# Nanobody variants against an HNH endonuclease

Target, HNH endonuclease: MSFEFTEEYKTYIKSPRWKAVCQRAYATYGKRCMACGSPRKLQVHHATYDRFGRELIADLRVVCDKCHRAIHAMHRANRKVSLMLVTQRYILAKRARG

Starting nanobody, numbered sequentially along its chain: ELQLVESGGGLVQAGGSLTVSCAASGRTSDILAMGWSRQAPGKERELVAVIIGTVITRYADTVKGRFTISRDNAKNTLYLQMNSLKPEDTAMYYCAAKDYFDAKKPYWGQGTQVTVSG

This is the structural model for those sequences.
Amino acid sequence: MSFEFTEEYKTYIKSPRWKAVCQRAYATYGKRCMACGSPRKLQVHHATYDRFGRELIADLRVVCDKCHRAIHAMHRANRKVSLMLVTQRYILAKRARG
Amino acid sequence: ELQLVESGGGLVQAGGSLTVSCAASGRTSDILAMGWSRQAPGKERELVAVIIGTVITRYADTVKGRFTISRDNAKNTLYLQMNSLKPEDTAMYYCAAKDYFDAKKPYWGQGTQVTVSG
């Protein structure tokens, strides 16, 4: 059974539109990981895919690659909780530990 | 658990139009992409259309210009507007969804029958 969208996803993530979205996210949230504070290896994380392609800034968070991988691992381990809630919980918990 | 229920299928004359719908319930917040596939008797299931979010779409060549996929995230509903229907469009139409995980098993609905009479 065939249901595939990988190329469409990749095309968007490489697009000028996504790059512009990332610049707006950095302008809004700052160029530091919202979880751990690191300025290095930053990326813009989708906390929800509901508006993929026409994202609101609230759909997005700035995190380093390490925290990004941790958020996805935490969500994979508990699929009953939405990605937005996992993202929010991870950022709050990480900030509390300094 | 994500559940998908299709509706709106039926009998339509060639050249006519029909909209099929797919209601998503349960764990809908993780959905990255939704789509429609179809299976005609004796044939393999084939992709008809896919939508990522609400704006990034792809269509099978056989339906381009005639079919439009859309998604209403507020209602968790996927639509397929089918215009200029042909007897060759006769099939069971299935709703599919994938979450953003590296999911190798899409979720499928039970299907809705579309029959186009010549």
């Amino acid at each position: 059974m065939s249901f595939e969208f990988t190329e469409e996803y990749k095309t968007y993530i490489k697009s000028p539109r996504w790059k512009a979205v990332c610049q707006r996210a950095y302008a809004t949230y700052g160029k530091r990981c919202m979880a751990c504070g690191s300025p290095r290896k930053l990326q813009v994380h989708h906390a929800t895919y509901d508006r993929f392609g026409r994202e609101l800034i609230a759909d997005l968070r700035v995190v380093c690659d390490k925290c990004h991988r941790a958020i996805h691992a935490m969500h994979r381990a508990n699929r009953k909780v939405s990605l937005m809630l996992v993202t929010q919980r991870y950022i709050l918990a990480k900030r509390a530990r300094g | 658990e994500l559940q998908l229920v299709e509706s709106g299928g039926g009998l339509v004359q060639a050249g006519g139009s029909l909209t099929v719908s797919c209601a998503a319930s349960g764990r809908t917040s993780d959905i990255l992409a939704m789509g429609w596939s179809r299976q005609a008797p004796g044939k393999e299931r084939e992709l008809v259309a896919v939508i990522i979010g609400t704006v990034i779409t792809r269509y099978a060549d056989t339906v381009k210009g005639r079919f439009t996929i859309s998604r209403d995230n507020a209602k968790n509903t996927l639509y397929l507007q089918m215009n200029s229907l042909k007897p060759e469009d006769t099939a069971m139409y299935y709703c599919a969804a994938k979450d953003y995980f590296d999911a190798k098993k899409p979720y499928w609905g039970q299907g809705t029958q579309v029959t186009v009479s010549g």

All structures and binding effects described here were predicted by computation, and none was measured.

## Step 1: M34W/P106T

M34W/P106T ranked far lower than the starting design, which served as the first reference. In the binder, M34 in CDR1 had only grazed target F3, while P106 in CDR3 had rested against it. The variant could not be placed on the target with confidence, so its contacts were unknown. A bulky tryptophan or the loss of a rigid proline might have disturbed the loops, but neither mutation could be singled out.

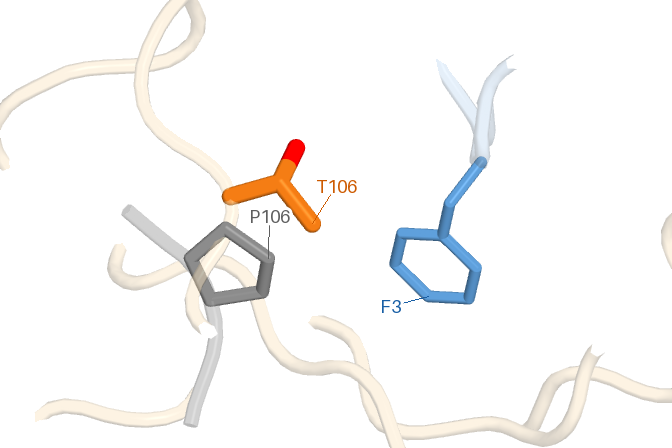
P106T beside target F3, with the old side chain in gray, the new one in orange and the target in blue. The close-ups each come from a single predicted structure, whose polar contacts are dashed; only those that persist from model to model count as bonds in the text.

## Step 2: I52R/Y100F

I52R/Y100F was predicted to impair binding severely. Binder I52 in CDR2 had nestled among target F5, E8, Y9 and F52. Binder Y100 in CDR3 had touched target Y49, H72, H75 and L83 and hydrogen-bonded to H75. No reliable complex emerged for the variant. Placing a charge among aromatic rings and removing the tyrosine hydroxyl were both plausible costs.

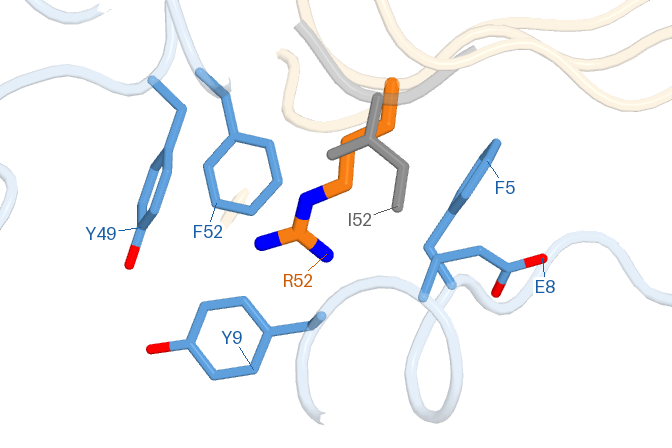
I52R with target F5, E8, Y9, Y49 and F52.

## Step 3: R27K/D30M

The CDR1 pair R27K/D30M ranked lower, and the starting design remained the reference. Binder R27 had lain against target R79 and hydrogen-bonded to its backbone, while binder D30 had only brushed target H75, R79, S82 and L83. The variant's binding mode was too uncertain for contacts to explain the drop.

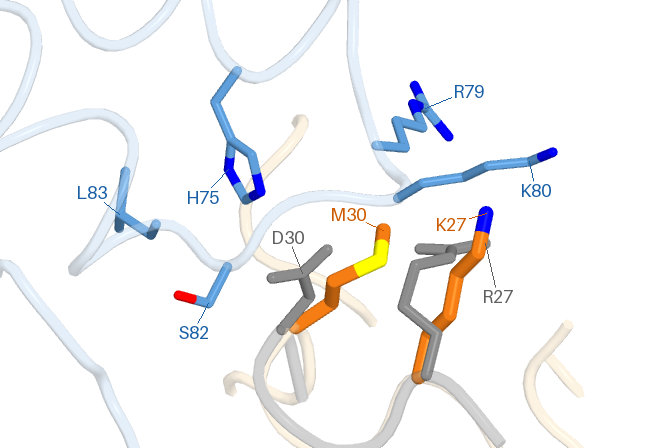
R27K/D30M with target H75, R79, K80, S82 and L83.

## Step 4: V50K

V50K was predicted to improve binding and was carried into the new reference. Binder V50 in CDR2 had contacted only target F3. Lysine kept that contact, reached target M1, hydrogen-bonded to the backbone of S2 and E4, and formed a salt bridge with E8. Its long carbon chain apparently preserved valine's nonpolar role while delivering a positive charge to an acidic patch.

Nearby packing changed too. Binder A33 gained target F3 and binder L47 gained target M1 and S2, while binder L32 and I52 lost target Y9 and binder I56 lost target Y12.

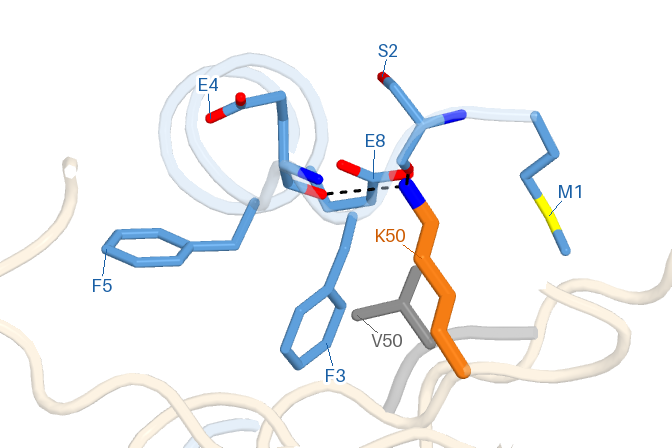
V50K with target M1, S2, F3, E4, F5 and E8.

## Step 5: K98A/A103L

K98A/A103L, both in CDR3, ranked higher and became part of the reference. Shortening binder K98 removed its salt bridge to target E4 and its packing and hydrogen bond with F3, leaving contact with F5. Binder A103 had touched only target F5, whereas leucine spread across F5, T6 and Y9 and formed a main-chain hydrogen bond with F5.

The nanobody shifted on the target, and among other changes binder D30 gained a salt bridge to target R79 and binder S37 met target F3. Broader hydrophobic coverage may have outweighed the lost polar contacts, although the mutations were not separated.

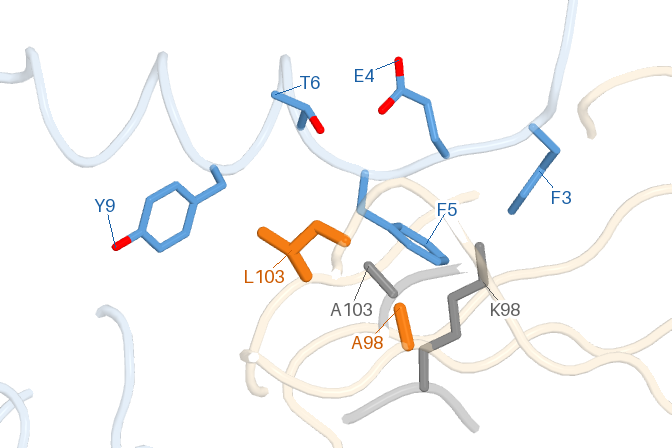
K98A/A103L with target F3, E4, F5, T6 and Y9.

## Step 6: S29G/F101Y

S29G/F101Y was predicted to be helpful, and both mutations were carried forward. Binder position 29 in CDR1 had no stable target contact before or after. In CDR3, F101 had lain against target H75, R76 and R79. Tyrosine retained these, added packing with H72, and hydrogen-bonded to both histidines and the H72 backbone.

Binder D30 exchanged its salt bridge to target R79 for hydrogen bonds to H75 and the L83 backbone, while binder Y100 let go of target H75. A hydroxyl suited to the polar histidines seemed the likeliest explanation, but this step alone could not exclude a contribution from glycine.

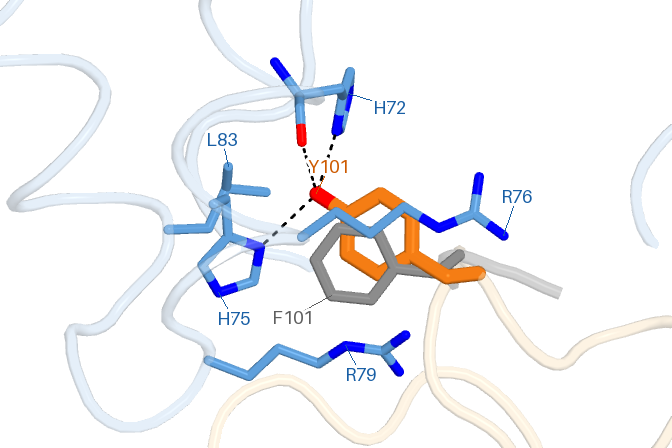
F101Y with target H72, H75, R76, R79 and L83.

## Step 7: V55A/Y101N

V55A/Y101N ranked below the reference. Binder V55 in CDR2 had sat against target G53 and R54, but alanine scarcely reached R54. At binder position 101, asparagine hydrogen-bonded to target R76 and still touched R76 and R79, yet lost H72 and H75. Both smaller side chains covered less of the target, and either could have caused the decline.

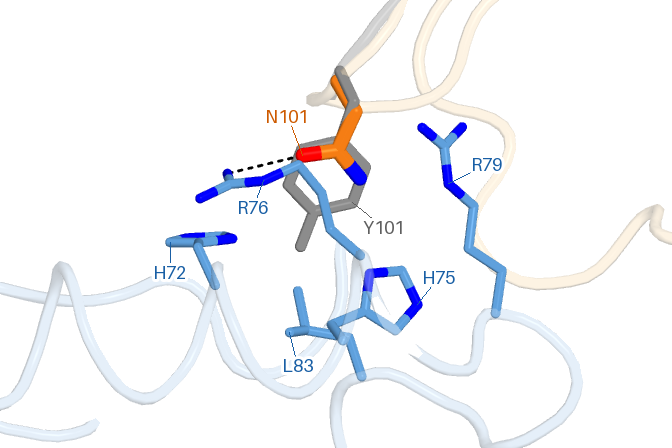
Y101N with target H72, H75, R76, R79 and L83.

## Step 8: A33G/L103F

A33G/L103F was predicted to be very harmful. Without its methyl group, binder position 33 in CDR1 went from resting on target F5 to skimming F3 and F5. Phenylalanine at binder position 103 still met target F5 but lost T6, Y9 and the main-chain hydrogen bond. Binder D30 also lost its hold on target L83. The rigid ring may have fitted less well than leucine, and glycine may have loosened CDR1.

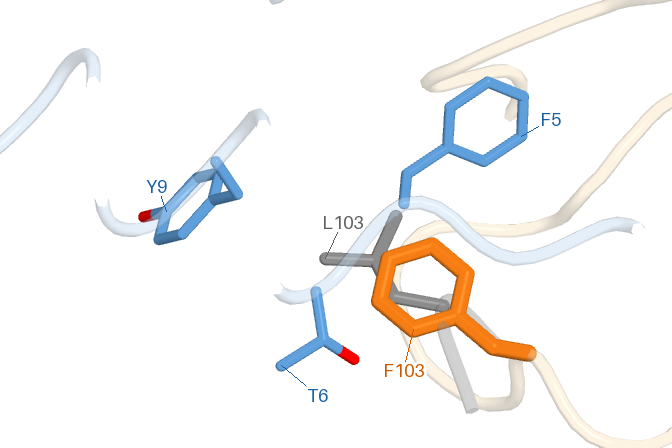
L103F with target F5, T6 and Y9.

## Step 9: R27E

R27E was predicted to be harmless, ranking about level with the reference, and was not adopted. Binder R27 in CDR1 had touched target R79, placing like charges close together. Glutamate kept the contact and removed that repulsion, but formed no salt bridge. Packing was lost between binder D99 and target R79 and between binder K104 and target T6. Either these effects cancelled, or charge at this position mattered little.

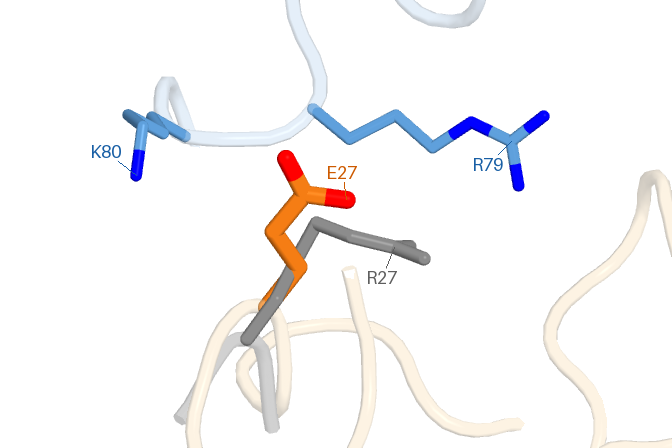
R27E with target R79 and K80.

## Step 10: D102N/L103F

With D102N/L103F in CDR3, the design ranked far lower. Binder D102 had formed a salt bridge with target R79, whereas neutral asparagine found no lasting partner. Binder F103 touched target F5 and T6 but again lacked Y9 and the main-chain hydrogen bond. The repeated large drop cast suspicion on phenylalanine, although each time it came with another potentially costly mutation.

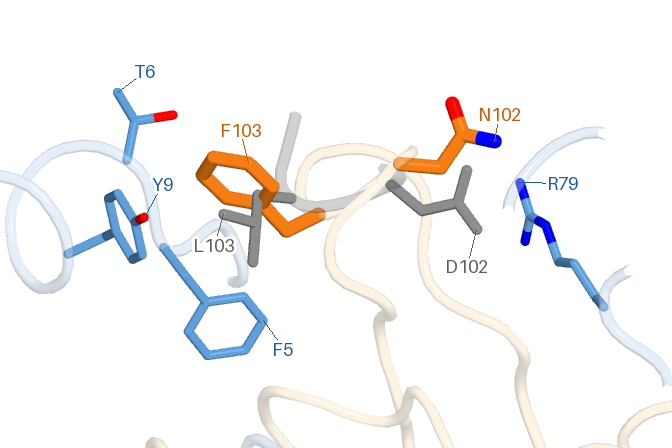
D102N/L103F with target F5, T6, Y9 and R79.

## Step 11: R58N/Y101F

R58N/Y101F was predicted to impair binding. Binder R58 in CDR2 had lain along target E8 and formed a salt bridge with it, and asparagine offered only a hydrogen bond in return. Binder F101 stayed against target H75, R76 and R79 but lost the H72 contact and tyrosine's hydrogen bonds. Polar interactions were reduced at separate sites, so the cost could not be assigned to either.

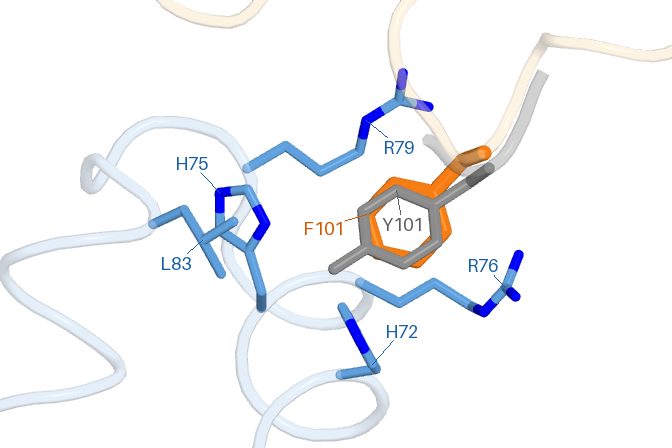
Y101F with target H72, H75, R76, R79 and L83.

## Step 12: D99E

D99E ranked lower than the reference. Binder D99 in CDR3 had both packed against target R79 and formed a salt bridge with it, and glutamate kept only the bridge. Binder D30 also paired with target R79, giving up its hydrogen bonds to H75 and the L83 backbone. Since the charge was unchanged, the extra methylene probably disturbed the close fit around this arginine.

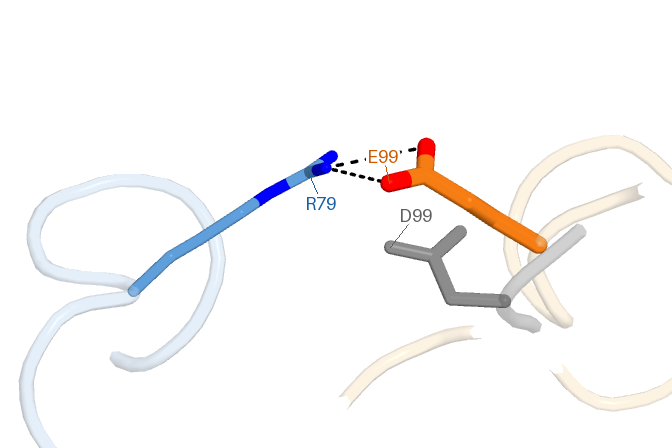
D99E with target R79.

## Step 13: Y101T

Y101T was predicted to impair binding greatly. Of the contacts tyrosine had made with target H72, H75, R76 and R79, threonine retained only packing with R76. Binder Y100 took up a hydrogen bond to target H75 as binder D30 lost its own. A hydroxyl alone was apparently insufficient, presumably because this short, branched side chain could not carry it to the histidines or replace the ring's surface.

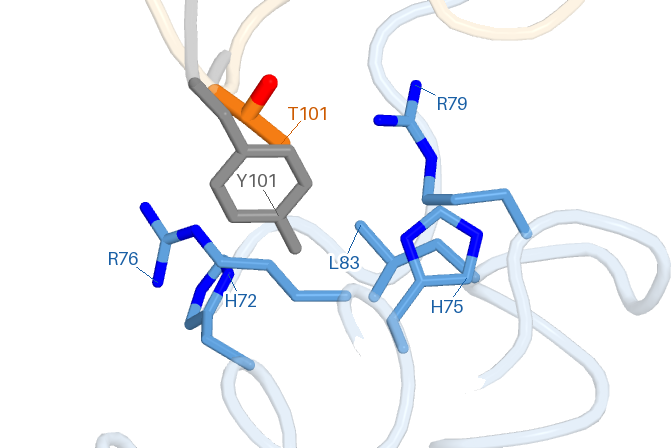
Y101T with target H72, H75, R76, R79 and L83.

## Step 14: Y101F

On its own, Y101F ranked lower. The binder's ring still lay against target H72, H75, R76 and R79, and no contacts changed elsewhere, but the hydrogen bonds to H72 and H75 disappeared. This comparison isolated the tyrosine hydroxyl and supported the inference that F101Y had contributed to the gain in step 6.

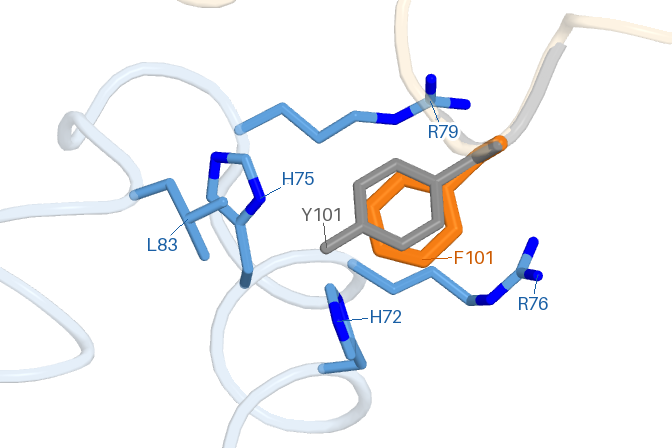
Y101F with target H72, H75, R76, R79 and L83.

## Step 15: G35K/Y100F

G35K/Y100F was predicted to be strongly harmful. Binder G35 in CDR1 had made only glancing contact with target F3 and F5, while lysine leaned on F5 and hydrogen-bonded to the F3 backbone. At binder position 100, phenylalanine kept target Y49 but traded Y9 and H72 for H75 and L83, and binder D30 lost its hydrogen bonds to the latter pair. Crowding by lysine or rearrangement around the ring could have outweighed the new contacts.

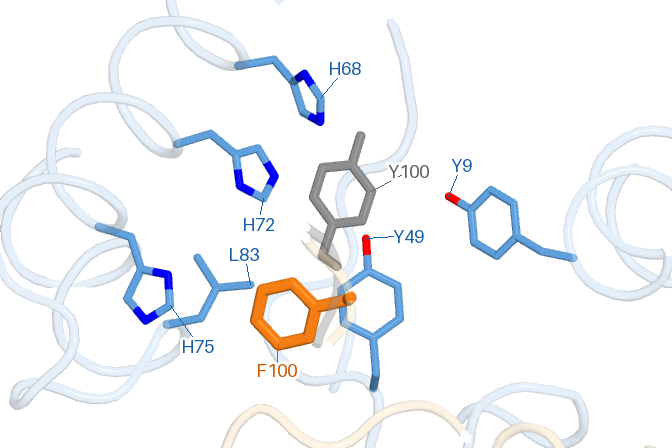
Y100F with target Y9, Y49, H68, H72, H75 and L83.

## Step 16: M34Y/L103V

The M34Y/L103V variant ranked lower. Binder position 34 stayed at the fringe of the interface, brushing target F3 instead of F5. Valine at binder position 103 contacted target E4 and F5 but lost T6, Y9 and the main-chain hydrogen bond. Binder K50 also lost packing with target F5 and E8. Valine may have been too short to replace leucine, though the larger residue in CDR1 could have shared the blame.

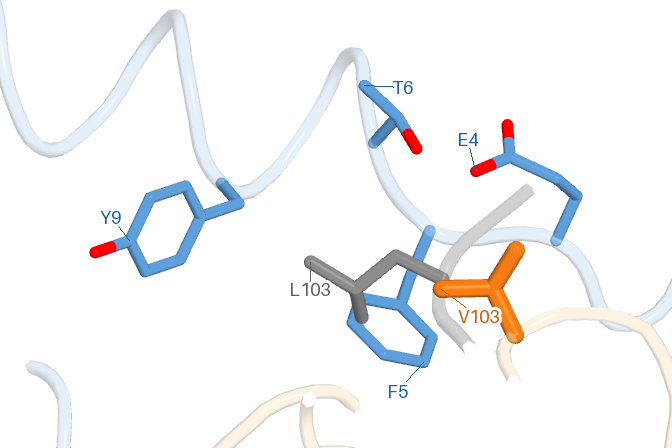
L103V with target E4, F5, T6 and Y9.

## Step 17: K50V

The reversion K50V was predicted to be harmful. Valine in the binder's CDR2 still touched target F5 and E8, but lost the F3 contact, the hydrogen bond to the E4 backbone and the E8 salt bridge. As in step 4, lysine outranked valine, suggesting that its reach and charge remained useful after the other mutations.

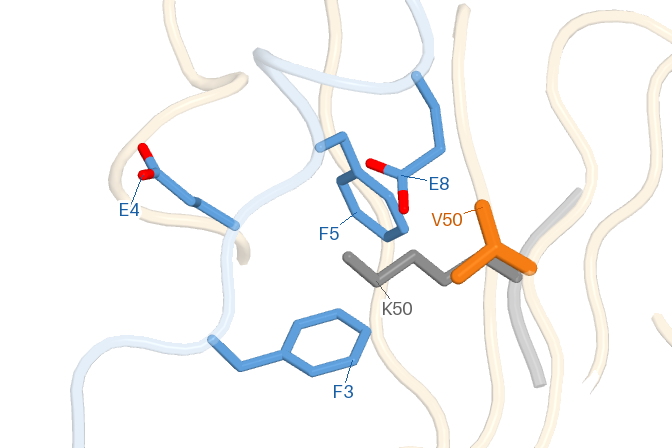
K50V with target F3, E4, F5 and E8.

## Step 18: Y101E

Y101E ranked lower and left the reference unchanged. The binder's glutamate hydrogen-bonded to target H72 and H75, touched H72, R76 and R79, and added a salt bridge with R76. It lacked tyrosine's packing against H75 and its bond to the H72 backbone. The retained polar contacts may explain why the drop was milder than with threonine, but the added charge apparently did not make up for the ring.

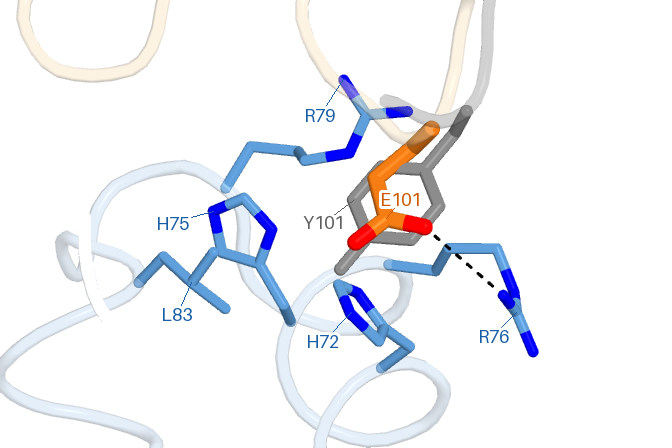
Y101E with target H72, H75, R76, R79 and L83.

## Final design: S29G/V50K/K98A/F101Y/A103L

The reference established in step 6 was the best of the series. It ranked far higher than the start, and its interface was predicted with confidence.

Final sequence: ELQLVESGGGLVQAGGSLTVSCAASGRTGDILAMGWSRQAPGKERELVAKIIGTVITRYADTVKGRFTISRDNAKNTLYLQMNSLKPEDTAMYYCAAADYYDLKKPYWGQGTQVTVSG

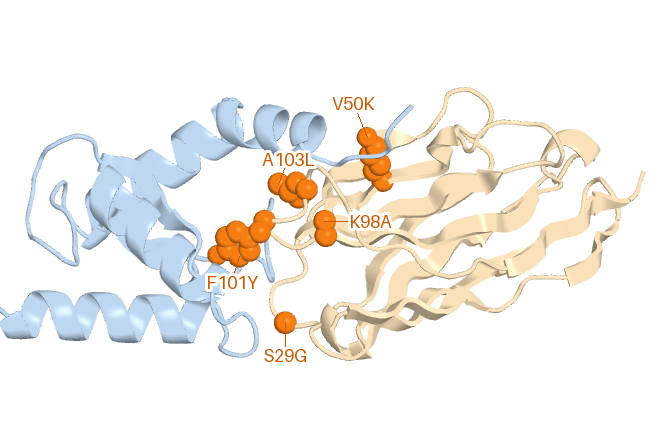
The whole final complex, with the target in pale blue, the binder in pale orange and side chains that differ from the start as orange spheres.

## What this target wants from a binder

Around target F3, F5 and Y9, the predictions favored nonpolar side chains of fitting size. Binder A33, A96, A98 and P106 met target F5, and binder W108 met target F3. Binder L103, introduced together with A98, spanned target F5, T6 and Y9, while binder L32, I52 and I56 gathered around target F52. Beside this aromatic surface, target E8 favored a long, positive side chain at binder position 50. Binder R58 also paired with that glutamate, although its contribution was not isolated.

At target H72 and H75, the predictions favored tyrosine at binder position 101, which combined a broad ring with a hydrogen-bonding tip. Binder D30 and Y100 contacted the same region, and binder D99 and D102 supplied negative charge to target R79. Binder position 27 tolerated either arginine or glutamate.

The clearest changes to avoid in the binder were valine at 50, glutamate at 99, and phenylalanine, glutamate or especially threonine at 101. The predictions also disfavored every variant carrying Y100F, an aromatic residue at 34, or phenylalanine or valine at 103, although that evidence came only from paired mutations.